The starting design is a 72-residue helical minibinder set against a lipocalin-like protein from Flavobacterium. Its structures and binding outcomes are all computed from models, with nothing measured.

Target sequence: MKKIALFALGFIAISCTENKQVNSIVSIQGQWKTLQKKVSAKAPSHNVGNCDGDNVKWKGDIYTFNADGSFSTKDICSGKPNNTQGNKWKYEDNVLTLEYMDKDNEMKEVYSVSDIGGDKIKWRMIYTRHDMNYMENTGYYLIMQKQ

Starting design: QSGFENPDELLKALIKGQDFDEEQKQDLRDMLNDPDTTVDDVLMYLRYTFPGSSFKTLRKMEIILRAFERPN

The binder's helix 2 and the loop before it lie along the target's loop residues K42, P44 and K57. Helix 3 rests on a largely nonpolar patch that includes the target's V39, M135 and Y140, while helix 4 reaches target H130. Every mutation is in the binder, and each candidate is built on and compared with the baseline, the best design so far.

## Candidate 1

Q: L11 in helix 1 has no steady target contact, and loop residue D21 forms a salt bridge with target K57. Is L11F/D21L predicted to favour binding?

A: Yes, and it becomes the baseline. L21 packs against the target's D54, K57 and W58, while binder D19 takes up a salt bridge with K57. Added nonpolar contact may help, though F11, which makes no steady contact, could also contribute.

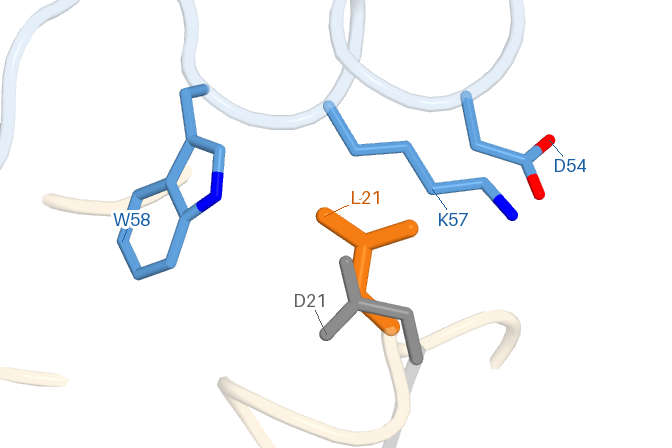
D21L beside target D54, K57 and W58, with the old side chain gray, the new one orange and target residues blue. Throughout, dashed lines are the polar contacts of just the one model drawn; the description keeps to bonds found in a majority of the models.

## Candidate 2

Q: Q24 in helix 2 touches target W58 and hydrogen-bonds to the K57 backbone. F55 in helix 4 lies against the target's D102, N105, M107 and H130. Would Q24R/F55A change predicted binding?

A: Yes, it becomes much weaker. R24 keeps the glutamine's contacts, but A55 reaches only target D131, and binder L21 leaves K57 and W58. Losing the ring or placing a positive charge near K57 could be responsible.

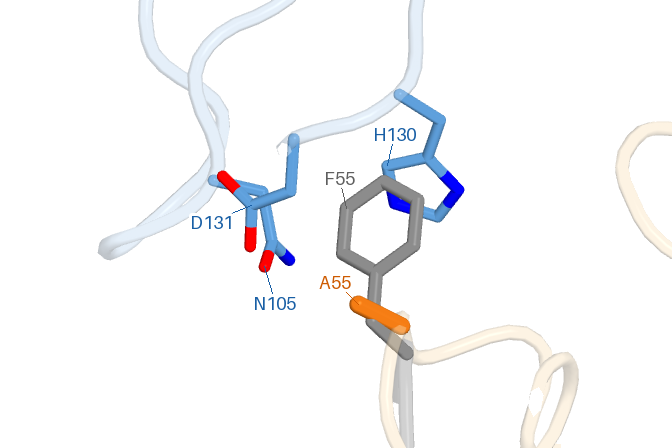
F55A with target N105, H130 and D131.

## Candidate 3

Q: Y48 in helix 3 packs on the target's V39, M125 and Y140 and hydrogen-bonds to K37, E109 and T128. Q24 sits against target K57 and W58. What is the expected outcome of Q24F/Y48V?

A: Probably diminished binding. F24 finds no steady contact, V48 keeps only V39 and Y140, and the binder shifts. Valine lacks tyrosine's reach and hydroxyl, a plausible cause, although both positions lose contacts.

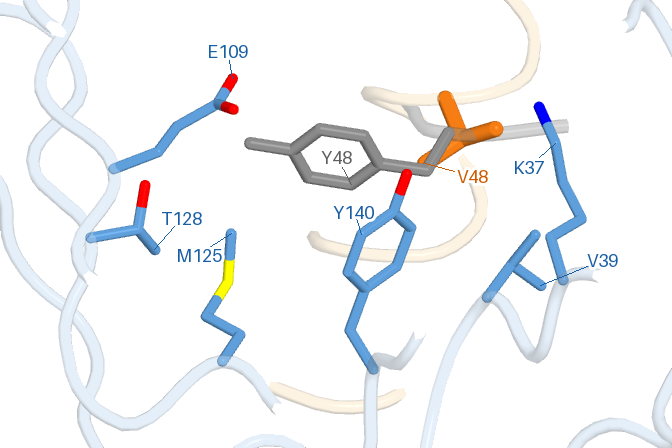
Y48V among target K37, V39, E109, M125, T128 and Y140.

## Candidate 4

Q: Loop residue T37 touches target K42, and D40 in helix 3 touches target M135. True or false: T37Q/D40N makes a weaker predicted binder.

A: True, by a wide margin. N40 still meets M135, but Q37 only grazes the target's S40 and K42. Binder D41 loses its hold on both, and M31 leaves K42. Contact with this target loop seems to loosen, though neither mutation can be singled out.

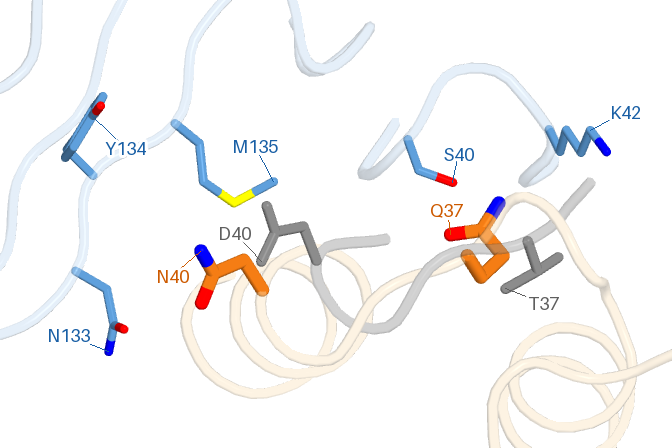
D40N and T37Q near target S40, K42, N133, Y134 and M135.

## Candidate 5

Q: L21 lies against the target's D54, K57 and W58, and M44 in helix 3 against its S40, M135, T138 and Y140. Could you say whether L21N/M44I is favourable in the model?

A: It is about neutral, so the baseline stands. N21 gives up W58 but hydrogen-bonds to the D54 backbone. I44 loses Y140 and keeps the rest, suggesting that another sizeable nonpolar residue can serve here.

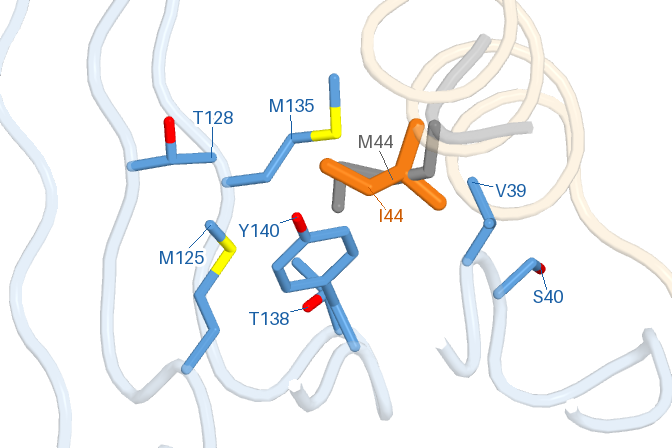
M44I amid target V39, S40, M125, T128, M135, T138 and Y140.

## Candidate 6

Q: D40 rests against target M135. Would D40Q be expected to bind any differently?

A: Yes, more strongly, and it is carried forward. Q40 keeps M135 and adds a hydrogen bond to the target's E136 backbone, while binder D34 regains a salt bridge with target K42. Glutamine is longer than aspartate or asparagine and, unlike aspartate, has an amide to donate a hydrogen bond, which probably suits this spot.

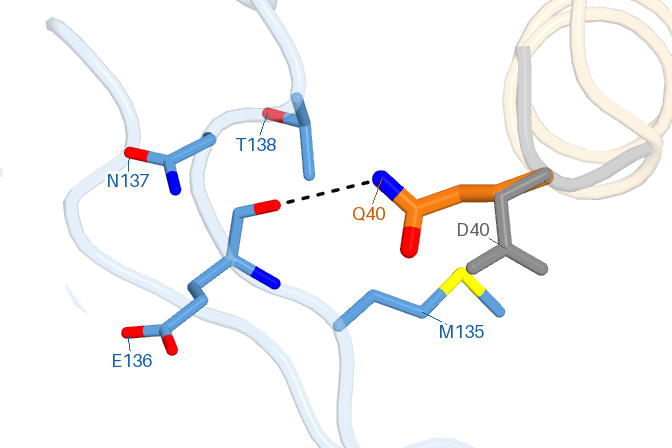
D40Q alongside target M135, E136, N137 and T138.

## Candidate 7

Q: Y48 packs on target V39 and Y140 and hydrogen-bonds to K37 and E109. What does the model expect of Y48N?

A: Sharply diminished binding. N48 still touches V39 and Y140 and bonds to the V39 backbone, but loses K37 and E109. The binder moves, and its Q40 leaves target M135 and E136. Together with the valine result, this suggests that the long aromatic side chain holds helix 3 in place.

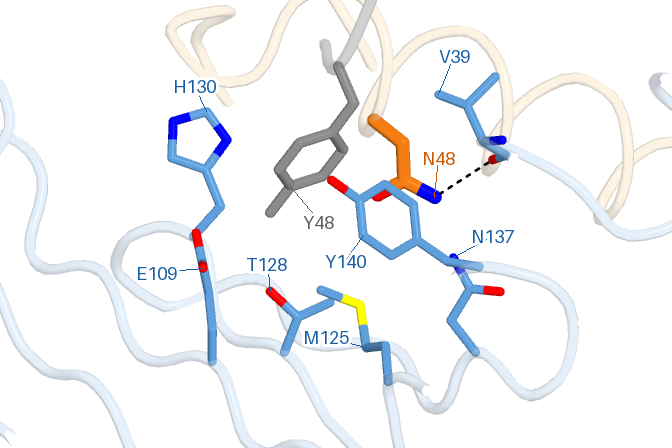
Y48N with target V39, E109, M125, T128, H130, N137 and Y140.

## Candidate 8

Q: D27 in helix 2 touches target P44 and hydrogen-bonds to H46, while T37 brushes target K42. True or false: D27E/T37A weakens predicted binding.

A: False, it strengthens it, and both mutations join the baseline. E27 keeps the aspartate's contacts and also packs against target H46 and W58, while A37 still only skims K42. Glutamate's extra reach is the likelier explanation, though it is not tested alone.

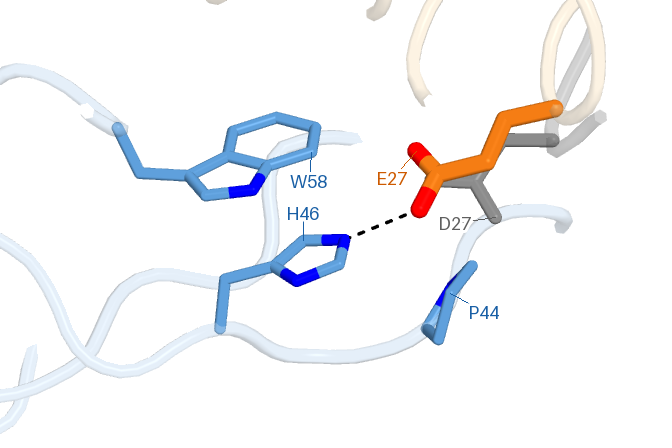
D27E beside target P44, H46 and W58.

## Candidate 9

Q: F55 now lies against target N105 and D131. Is F55N a favourable change in the prediction?

A: It is neither favourable nor harmful, and the baseline stays. N55 hydrogen-bonds to D131 and, through its backbone, to target D104. Polar bonds apparently compensate for the ring, so the earlier F55A result need not mean that this position requires an aromatic residue.

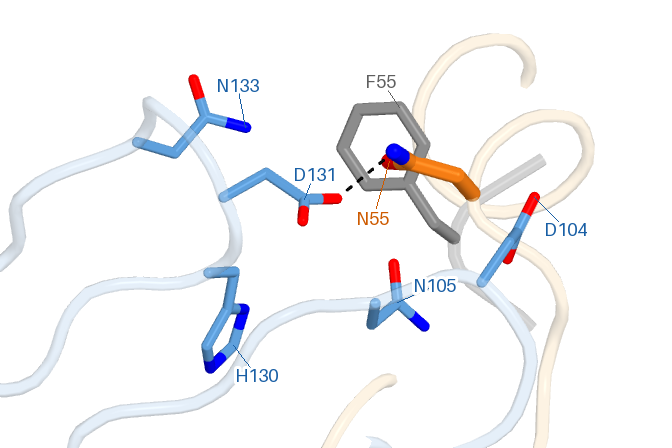
F55N near target D104, N105, H130, D131 and N133.

## Candidate 10

Q: E23 in helix 2 touches target W58, and M44 fits among the target's S40, M125, M135, T138 and Y140. Would E23F/M44S alter modelled binding?

A: Yes, it is far weaker. F23 meets target H46 and W58, but binder Q24 and E27 lose W58. S44 bonds to the target's V39 backbone yet leaves M125, M135 and Y140. Serine probably underfills the nonpolar patch, and F23 may crowd its neighbours.

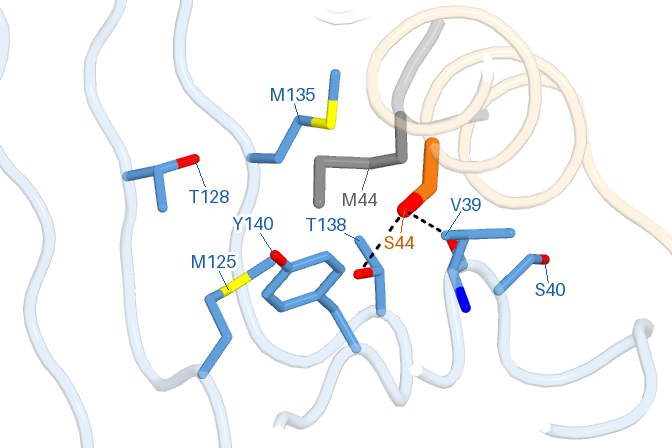
M44S among target V39, S40, M125, T128, M135, T138 and Y140.

## Candidate 11

Q: E27 packs against the target's P44, H46 and W58 and hydrogen-bonds to H46. What outcome is expected for E27K?

A: Greatly diminished binding. The model cannot place this candidate with confidence, so its contacts are unknown. Charge reversal plausibly removes a hydrogen-bond acceptor for H46 and is unwelcome near the target's K42 and K57.

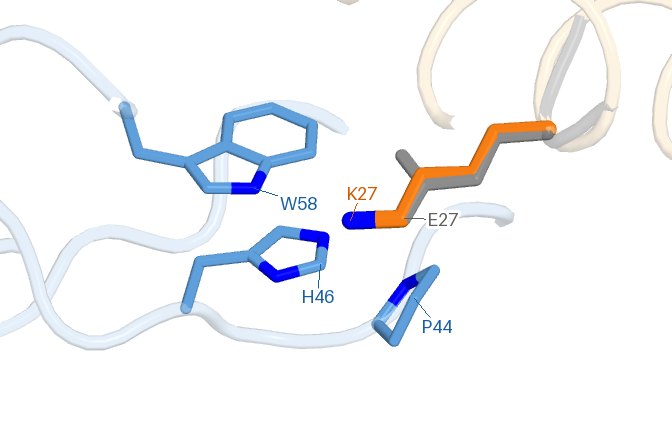
E27K laid onto the baseline's pose, with target P44, H46 and W58.

## Candidate 12

Q: M44 contacts the target's S40, M125, M135, T138 and Y140. True or false: M44N lowers predicted affinity.

A: True, and steeply. N44 abandons those partners for hydrogen bonds to target N137 and the E136 backbone, and binder Q40 loses M135 and E136. With isoleucine tolerated and both polar replacements faring badly, nonpolar bulk appears to be what this site needs.

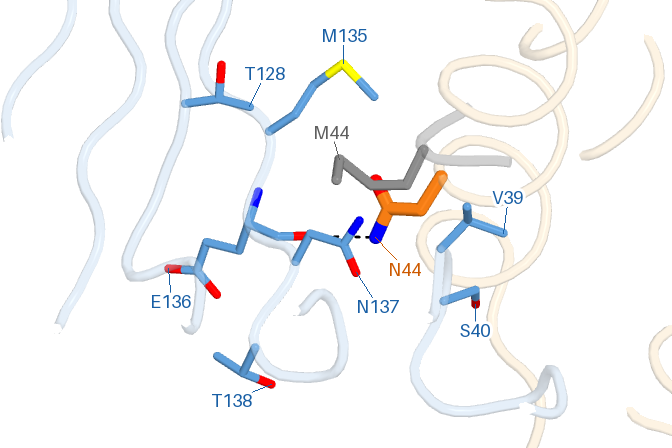
M44N with target V39, S40, T128, M135, E136, N137 and T138.

## Candidate 13

Q: S2 near the N-terminus, G17 in helix 1 and R29 in helix 2 have no steady target contact. Does the model find S2K/G17F/R29K favourable?

A: Yes, and it becomes the baseline. None of the new residues makes steady contact either, although binder D34 recovers the salt bridge with target K42 that it lost in candidate 8. The effect may be indirect, and the contacts do not show which mutation matters.

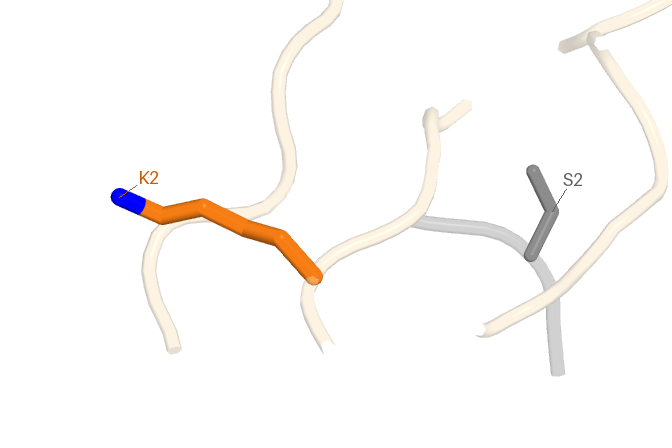
S2K, with no target residue close enough to be drawn.

## Candidate 14

Q: E27 lies against the target's P44, H46 and W58, and Y45 in helix 3 against its V39 and A43. Would E27D/Y45F bind differently in the model?

A: Yes, more weakly. D27 keeps a hydrogen bond to H46 but no longer packs against it, and F45 loses A43. This fits a preference for glutamate's length, though removing the tyrosine hydroxyl may also cost something.

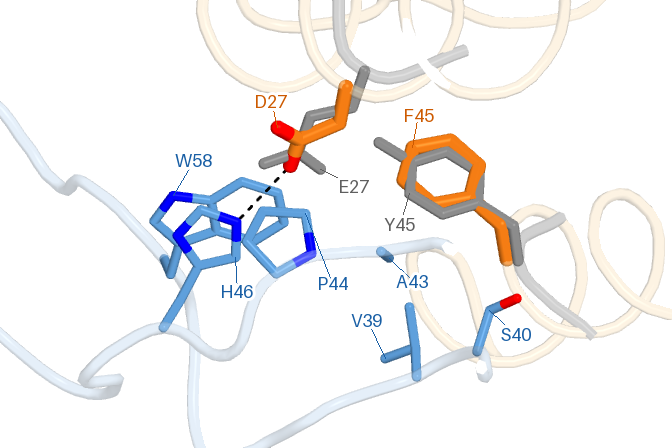
E27D and Y45F near target V39, S40, A43, P44, H46 and W58.

## Candidate 15

Q: Q24 touches target W58. In helix 4, K56 grazes target D104 and E62 hydrogen-bonds to target H130. What is the expected result of Q24R/K56L/E62P?

A: Much weaker binding. R24 keeps W58 and bonds to the target's K57 backbone, but L56 and P62 make no steady contact, and binder G52 loses its bond to target K103. Proline may distort the helix as well as removing the H130 bond. R24 also features in an earlier large drop, but is never isolated.

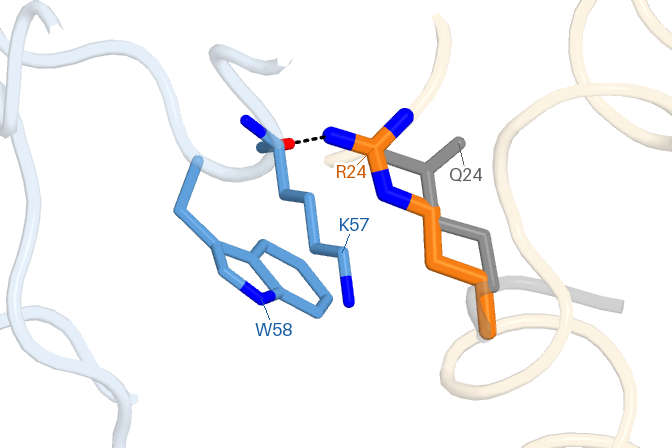
Q24R beside target K57 and W58.

## Candidate 16

Q: Loop residue D36 only just reaches target K42. True or false: D36E makes a weaker predicted binder.

A: False; binding barely shifts, and the baseline is kept. E36 forms a salt bridge with K42, which may add little because binder D34 already pairs with that lysine in the baseline.

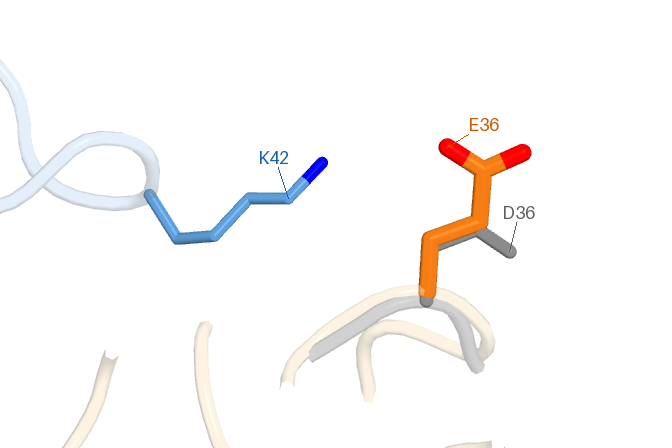
D36E next to target K42.

## The final design

The best design is candidate 13, carrying S2K/L11F/G17F/D21L/D27E/R29K/T37A/D40Q. It is predicted to bind far better than the start, with a confidently modelled interface.

Final sequence: QKGFENPDELFKALIKFQDFLEEQKQELKDMLNDPDATVQDVLMYLRYTFPGSSFKTLRKMEIILRAFERPN

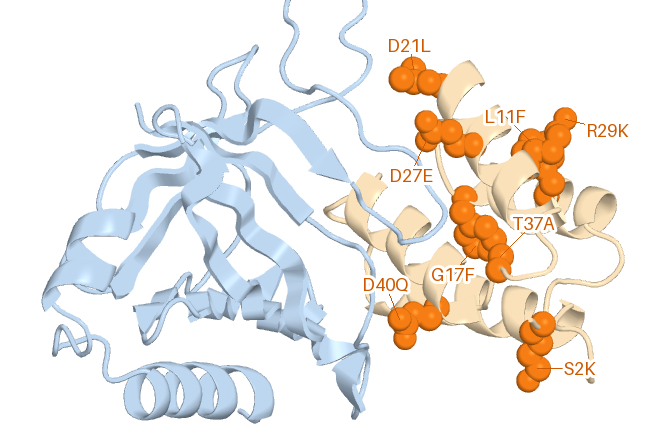
The whole final complex, with the target pale blue, the binder pale orange and side chains that differ from the start as orange spheres.

## What this target wants

The predictions favour an interface centred on binder helix 3. Position 44 needs nonpolar bulk, methionine or perhaps isoleucine, against the target's M135 and T138. Tyrosine at 48 packs on target V39 and Y140 while bonding to E109 and T128, and glutamine at 40 reaches the target's E136 backbone.

On helix 2, they favour glutamate at 27 against target P44, H46 and W58. Binder D34 and D41 attend to target K42, where another salt bridge brings no clear gain. Binder positions 21 and 55 seem more forgiving and accept asparagine.

The clearest things to avoid are small polar residues at 44, short side chains at 48 and lysine at 27. Arginine at 24 and proline in helix 4 are also suspect, though they are tried only alongside other mutations.